How can a small protein grip a surface that combines the edge of a β-sheet with greasy side chains and scattered charges? A strand edge offers backbone groups that need precisely placed hydrogen-bond partners, while nonpolar side chains need a cover that fits. This is the problem posed by a NIF family HAD-type phosphatase from Enterobacterales, possibly just one domain of it. All structures and effects on binding described here come from computer prediction, and none from measurement at the bench.

The target sequence is: MKAIVFDLDNTLFKTDNCQPYLRSRAGREVISKLITDGTVTVTPIHERMVPFVNELVGNEKCDVYIFSDSPKDYCLSILKKYKLKIDDDNVYGSQHKPTAEDAQILEDYDGVVVVGDSP

The starting design, a 76-residue minibinder, is: GLSVRIRKAKKGVFVVTFEGDPTTVTIADRDVEELLDLLDEFIKVFEDYSEEVLEEIRERVKERARELLEEERRRQ

Folding the sequences together gives this model.
Amino acid sequence: MKAIVFDLDNTLFKTDNCQPYLRSRAGREVISKLITDGTVTVTPIHERMVPFVNELVGNEKCDVYIFSDSPKDYCLSILKKYKLKIDDDNVYGSQHKPTAEDAQILEDYDGVVVVGDSP
Amino acid sequence: GLSVRIRKAKKGVFVVTFEGDPTTVTIADRDVEELLDLLDEFIKVFEDYSEEVLEEIRERVKERARELLEEERRRQ
């Protein structure tokens, strides 16, 4: 059993246009609605991203997670709009990000893949 | 810049880090062949490398993994 851990911003989706909203309290309160109604749009980081992630979700040998510094409802709005089938319980936003996550993730898995943006 | 590194961690775990632009992939696994397969699958999604470059990456990591195992054996 493998754990596959994705960041979302600039890892799964190009989200630079979301960043002005994410930097303020008022922006964070509205960004999910703006994504849902199409006022703010994001694009996958690569054209093969959505099918690849959903193939991993359907694979019985791995569990797929999102670990993000952004709010969970924002992450979920993007996943829903683009029909990414990641379980809501496997999405960790800024309010619920696990502490010591690398050690605890590895505790129950035979291998771990971590995907993020380059520094 | 293209960067791929492999190291050996505790309990026989290999850790590969691929730093692409814009995406970094890190894989921890005890099985080198499985790790190489995972690396190939993830790189193909995020990068548009030729099959020749992908094979070079695979062979480089495979050779380094072999060297790490031999180093460990000599210490025993």

The binder's third strand runs alongside the target's, with T24, T26 and A28 making backbone hydrogen bonds to target G116, V114 and V112. Its first helix lays F42 and F46 against nonpolar target residues, and salt bridges reach target K2 and R48. Each variant is built from and compared with the best design so far, called the parent. Residues belong to the binder unless marked as the target's.

What does K44E/E47D do at the end of the first helix? It is predicted to destabilize the complex greatly. K44 had a backbone hydrogen bond to target R48, which E47 only grazed. Neither replacement keeps a steady contact, although T23 gains a backbone bond to target S118. Extra negative charge near an arginine evidently does not guarantee a salt bridge, and the small contact changes hardly explain so large a loss.

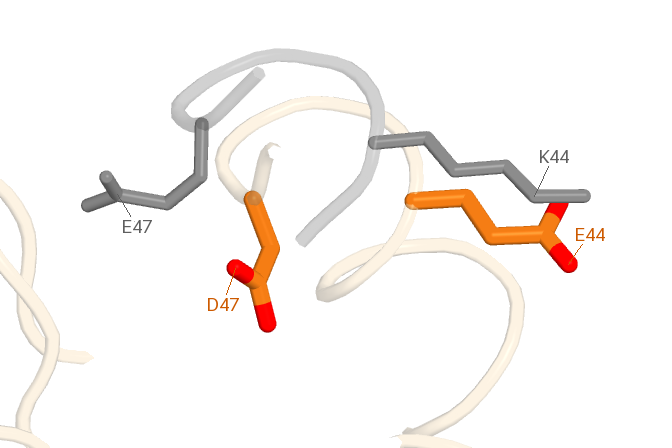
K44E/E47D, with old side chains gray and new ones orange; target residues, blue in the close-ups, are too distant to be drawn here. Dashes in these pictures mark polar contacts in a single prediction; the discussion ignores those that don't recur across predictions.

How does D29L/E34D/E47K fare? This variant is expected to be a much weaker binder, and it has no reliable placement on the target. D29 and E34 both formed salt bridges with target K2. Leucine removes one charge, aspartate shortens the reach of the other, and K47 adds positive charge near target R48. Any of these could contribute.

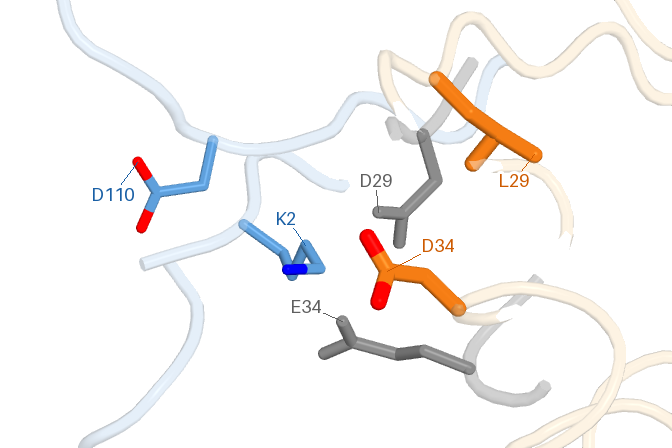
D29L and E34D laid onto the parent's pose, with target K2 and D110.

What follows from E19K/V25M? The pair is predicted to diminish binding sharply, leaving the binder's position uncertain. E19 only brushed target S118, and V25 lay lightly against target V113, V114 and V115. Such faint contacts explain little, though replacing a β-branched valine with flexible methionine may unsettle the pairing strand.

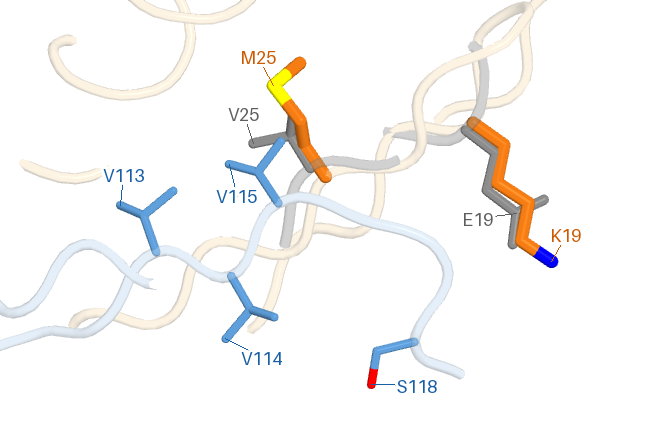
E19K/V25M with target V113, V114, V115 and S118.

And the combination E19L/D29E/L38I? It is predicted to be severely damaging, with no dependable binding geometry. Besides replacing the marginal E19, it lengthens the side chain that paired with target K2 and moves the branch point of the one that rested on target V113. Those two mutations preserve chemical character but alter shape, which may matter at a close fit.

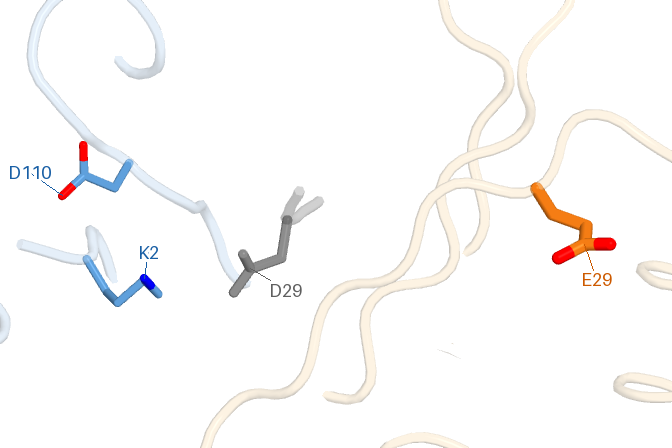
D29E laid onto the parent's pose, with target K2 and D110.

What happens with F46R/D48E? A far weaker binder is expected, and no convincing complex emerges. F46 lay against target M49 and V115, while D48 formed a salt bridge with target R48. Glutamate keeps that negative charge, so the likelier cause is arginine, whose charged tip is costly to bury among nonpolar groups.

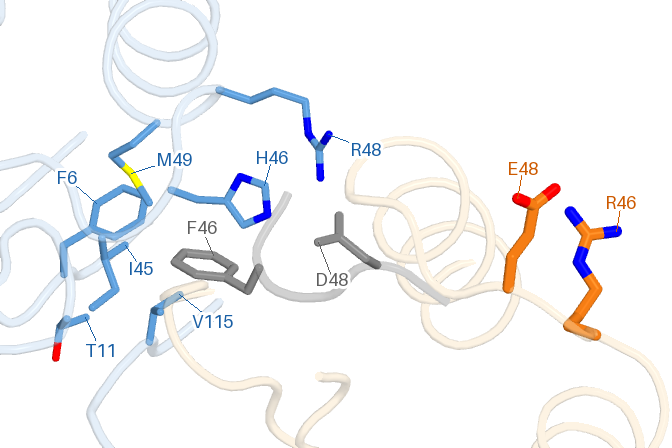
F46R/D48E laid onto the parent's pose, with target residues including F6, R48, M49 and V115.

How does the pairing strand respond to P22V/T24E/I27L? The mutations are predicted to destabilize the complex severely, and the binder finds no clear seat. P22 touched target I45 and hydrogen-bonded to target S118, T24 bonded to target G116 and S118, and I27 covered target V113. Losing proline's rigidity, threonine's hydroxyl and two β-branched side chains together plausibly disturbs the pairing.

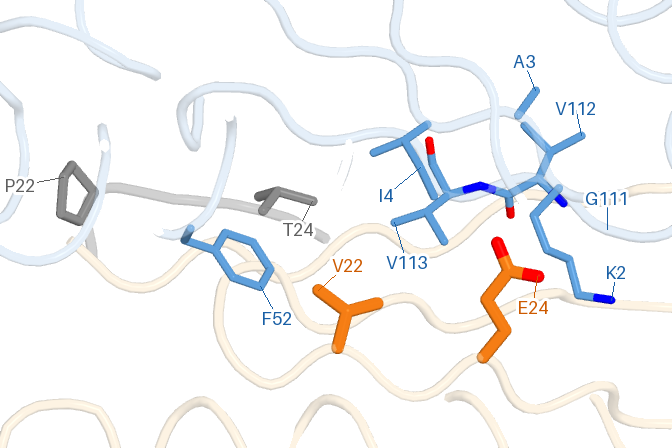
P22V and T24E laid onto the parent's pose, with target residues including I4, F52, V112 and V113.

What is the effect of D29Y/L38E/F42L? Binding is predicted to diminish greatly, with no trustworthy pose. The variant removes the D29 salt bridge to target K2, puts a charge where L38 met target V113, and shrinks F42, whose ring nestled among target I4, F6, F52, L56, V113 and V115. Poorer coverage of this nonpolar patch is a reasonable explanation, though no single mutation can be blamed.

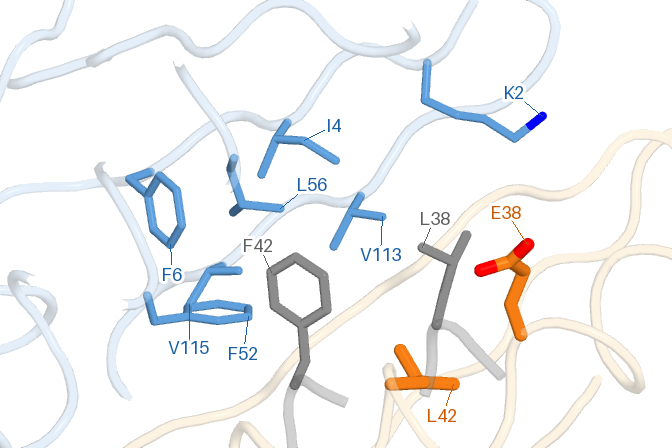
L38E and F42L laid onto the parent's pose, with target K2, I4, F6, F52, L56, V113 and V115.

Where does D29H/Y49E/L69E lead? It is predicted to boost binding and becomes the parent. H29 gives up the salt bridge to target K2 and instead rests against target G111, where the lack of a side chain can leave room for a ring. T23 and T24 gain backbone bonds to target S118, F46 shifts from target V115 to F6, and P22 loses touch with target I45.

Positions 49 and 69 make no steady target contact before or after, but could act through the binder's fold or charge, so the credit cannot be assigned. The D29 salt bridge does appear dispensable, which suggests that its loss alone does not explain the earlier setbacks.

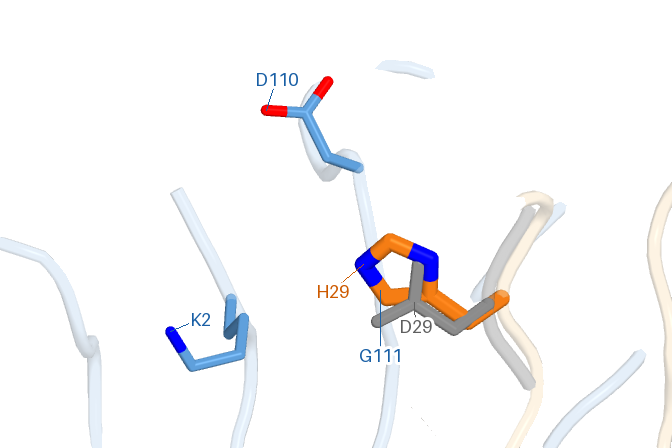
D29H with target K2, D110 and G111.

What comes of V25I/D40E? This variant is expected to be a stronger binder, and both mutations are carried forward. I25 skims target V113, V114 and V115 just as valine did, position 40 stays clear of the target, and L38 loses its contact with target V113. The contacts do not explain the gain. Isoleucine keeps the β-branching that methionine lacked, and glutamate suits helices better than aspartate, so the binder's own structure may benefit.

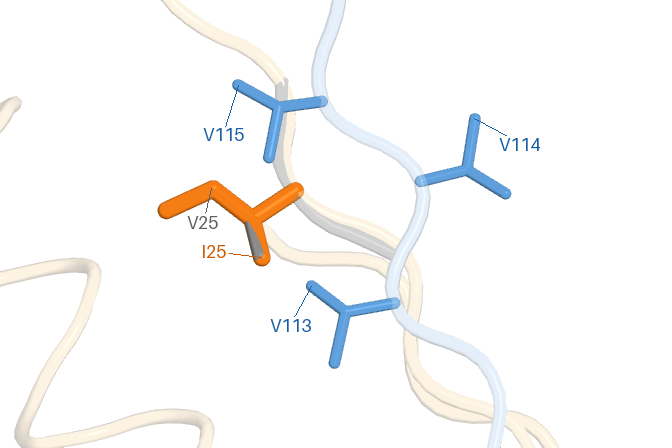
V25I with target V113, V114 and V115.

What does V45Y/F46S do to the helix's contacts? The pair is predicted to be highly damaging. In the parent, V45 leans on target R48 and F52, and F46 sits among target F6, L12, I45, H46, M49 and F52. The variant adopts a different pose, with Y45 making a backbone bond to target K2 and S46 just reaching it. Small, polar serine probably cannot fill the ring's place, and tyrosine may crowd the valine's.

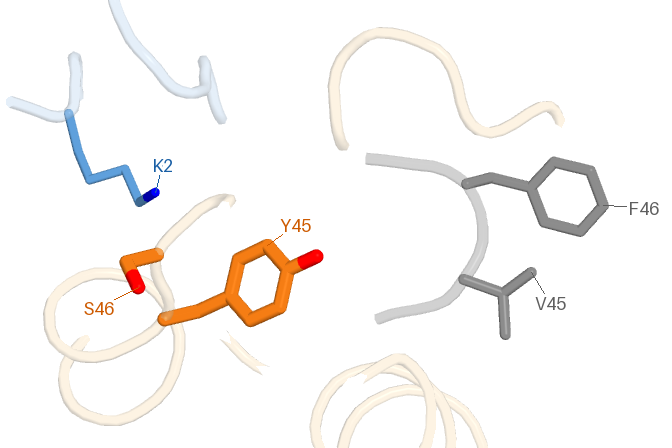
V45Y/F46S with target K2, the parent laid onto the variant's pose.

How do the nonpolar replacements L38A/F46M compare? They are predicted to weaken binding drastically, and the docking becomes uncertain. Alanine is probably too short to reach target K2, on which L38 now rests. Methionine is greasy but lacks the flat, rigid face that F46 presents to target F6 and F52. Hydrophobicity alone seems insufficient at one or both positions.

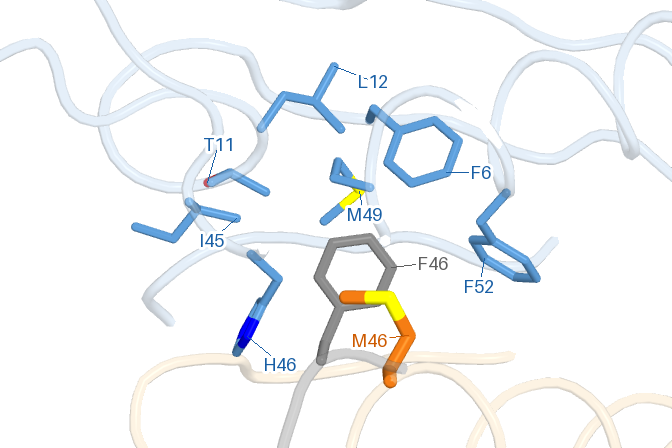
F46M with target residues including F6, L12, M49 and F52.

What about E19L/I27V? These mutations are predicted to be tolerated, with no clear gain, so the parent stays. L19 loses a glancing contact with target S118. V27, still β-branched and nonpolar, covers target V113 as isoleucine did, and L38 regains contact with that same valine. The result suggests that E19L was not the main trouble in E19L/D29E/L38I.

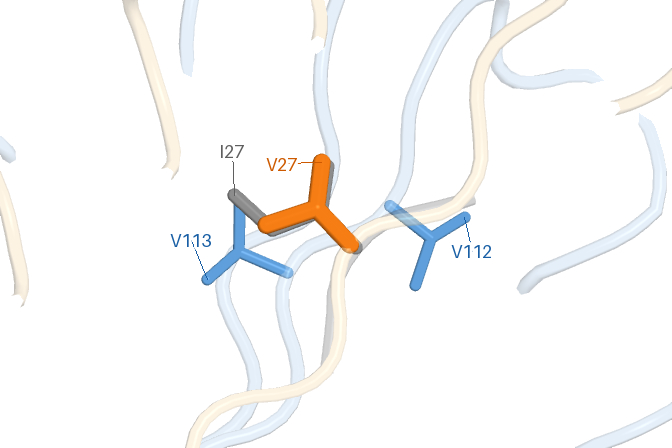
I27V with target V112 and V113.

What if V45A/F46W redistributes bulk along the helix? The complex is predicted to be strongly destabilized, and no well-defined arrangement remains. Alanine trims the side chain that met target R48 and F52, while tryptophan needs more room than F46 did between target F6, M49 and F52. Volume removed at one position apparently cannot simply be added at the next.

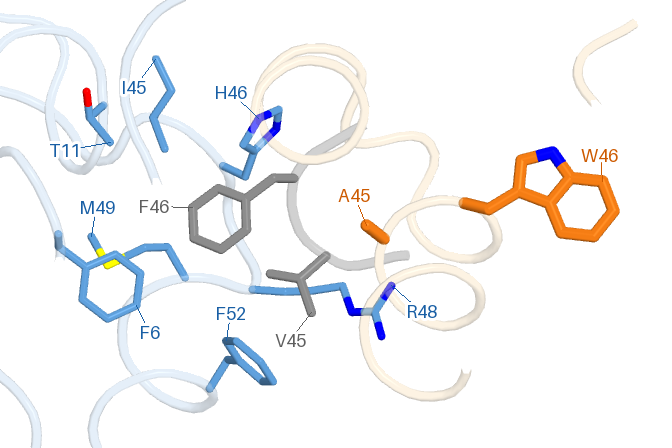
V45A/F46W laid onto the parent's pose, with target residues including F6, R48, M49 and F52.

What results from P22D/F42L? Binding is predicted to diminish steeply. D22 keeps the backbone-to-backbone bond with target S118 but loses proline's other bond there and its contact with target I45. L42 still reaches target F52 and V115, but no longer I4, F6, L56 or V113. H29 picks up target K2, while T24, V45 and F46 each lose an interaction. Leucine appears to underfill the pocket, although P22D may share the cost.

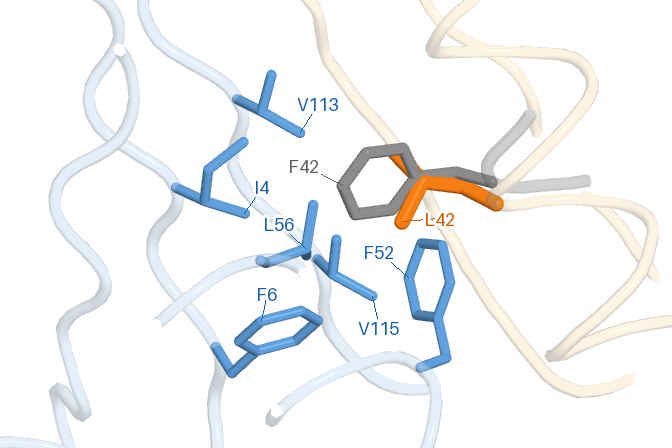
F42L with target I4, F6, F52, L56, V113 and V115.

How does F42V/F46G perform? It is expected to be a far weaker binder, without any credible pose. Both rings that covered the patch around target F6 and F52 are gone. Valine offers much less surface, and glycine offers no side chain and tends to loosen helices.

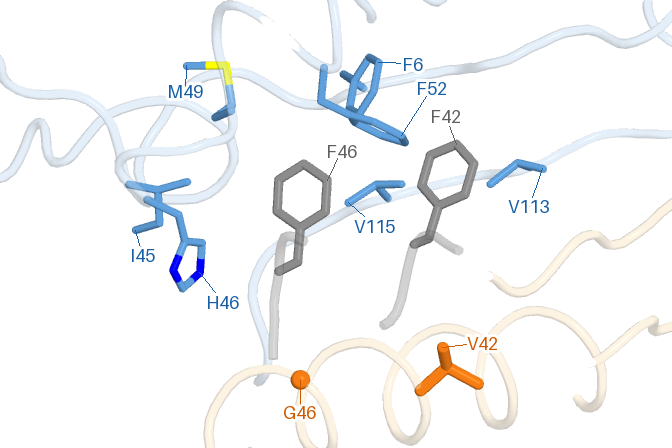
F42V/F46G laid onto the parent's pose, with target residues including F6, M49, F52 and V115.

What does E41R/E47G change? Predicted binding stays about level, and the parent is kept. R41 lies against target F52 as E41 did, suggesting that the contact relies on the side chain's carbon atoms more than its charge. Position 47 has no steady contact in either form. F46 gains target V115, while V45 loses target R48, and T23 and T24 lose backbone bonds to target S118.

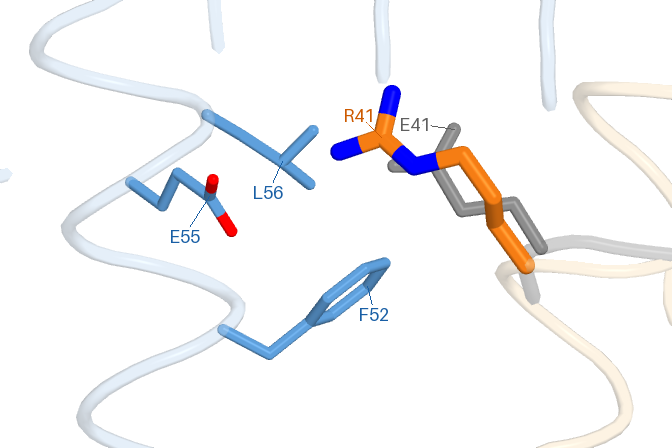
E41R with target F52, E55 and L56.

And D21T/E41Y? This pair is predicted to be tolerated, but brings no advantage and is not adopted. T21 grazes target S118 as aspartate did, and Y41 keeps the contact with target F52. V45 gains a backbone bond to target H46 and F46 reaches target V115, while K44 and V45 let go of target R48 and F46 leaves target I45. Position 41 thus seems to accept acidic, basic and aromatic side chains.

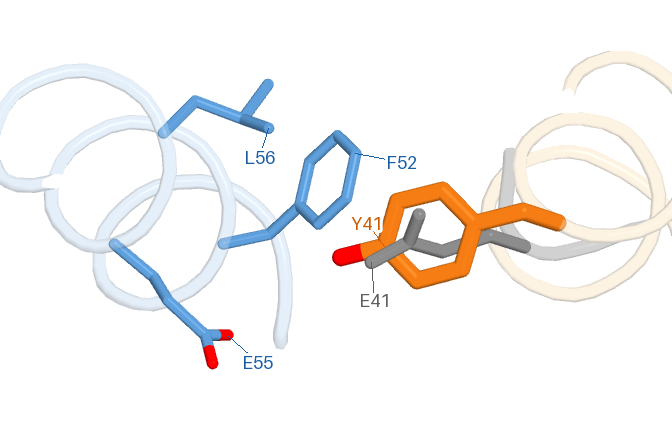
E41Y with target F52, E55 and L56.

What is the outcome of F18Y/E47G? It is predicted to be advantageous and becomes the parent. Neither position touches the target steadily before or after, and F46 merely stops pressing against target H46, so the contacts offer no explanation. E47G brought no gain alongside E41R, which hints at a role for the tyrosine, but neither mutation is tested alone.

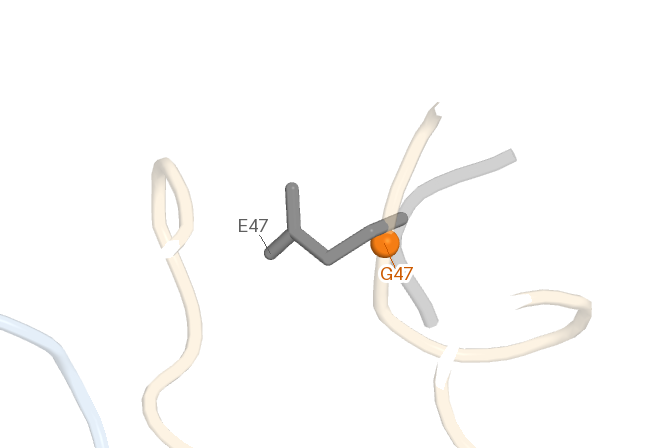
E47G, with no target residue near enough to be drawn.

This is the best design overall. It carries F18Y, V25I, D29H, D40E, E47G, Y49E and L69E, has a confidently modelled interface, and is expected to be a much stronger binder than the starting design.

Its sequence is: GLSVRIRKAKKGVFVVTYEGDPTTITIAHRDVEELLDLLEEFIKVFGDESEEVLEEIRERVKERARELEEEERRRQ

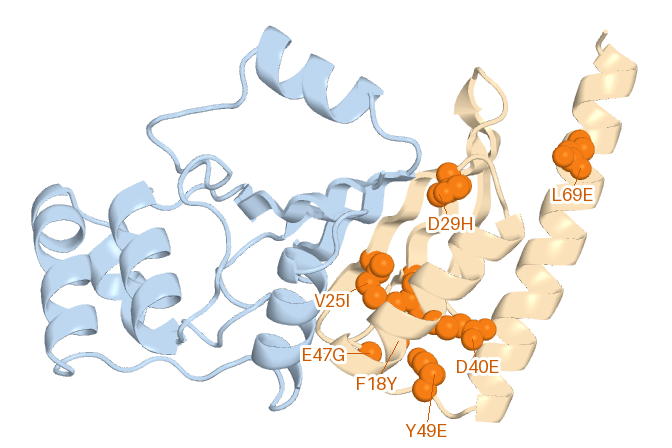
The final complex, with the target pale blue, the binder pale orange and side chains that differ from the start as orange spheres.

What, then, does this target want? The predictions favor a strand that pairs with target V112, V114 and G116 through A28, T26 and T24, with G20, P22, T23 and T24 holding target S118. They favor keeping proline at 22 and threonine at 24, and nonpolar β-branched side chains at 25 and 27. Histidine at 29, against target G111, serves in place of a salt bridge.

On the helix, the predictions favor phenylalanine at 42, facing target I4, F6, F52, L56, V113 and V115, and at 46, facing target F6, L12, I45, M49 and F52, supported by V45 and L38. Every variant altering either ring is predicted to bind far worse, though always with other mutations present. Smaller, bulkier or charged replacements in this cluster are therefore best avoided. Positions 19, 21 and 41 allow more freedom, and the predicted gains come from sets of mutations at the rim or away from the interface that leave both rings and the strand pairing in place.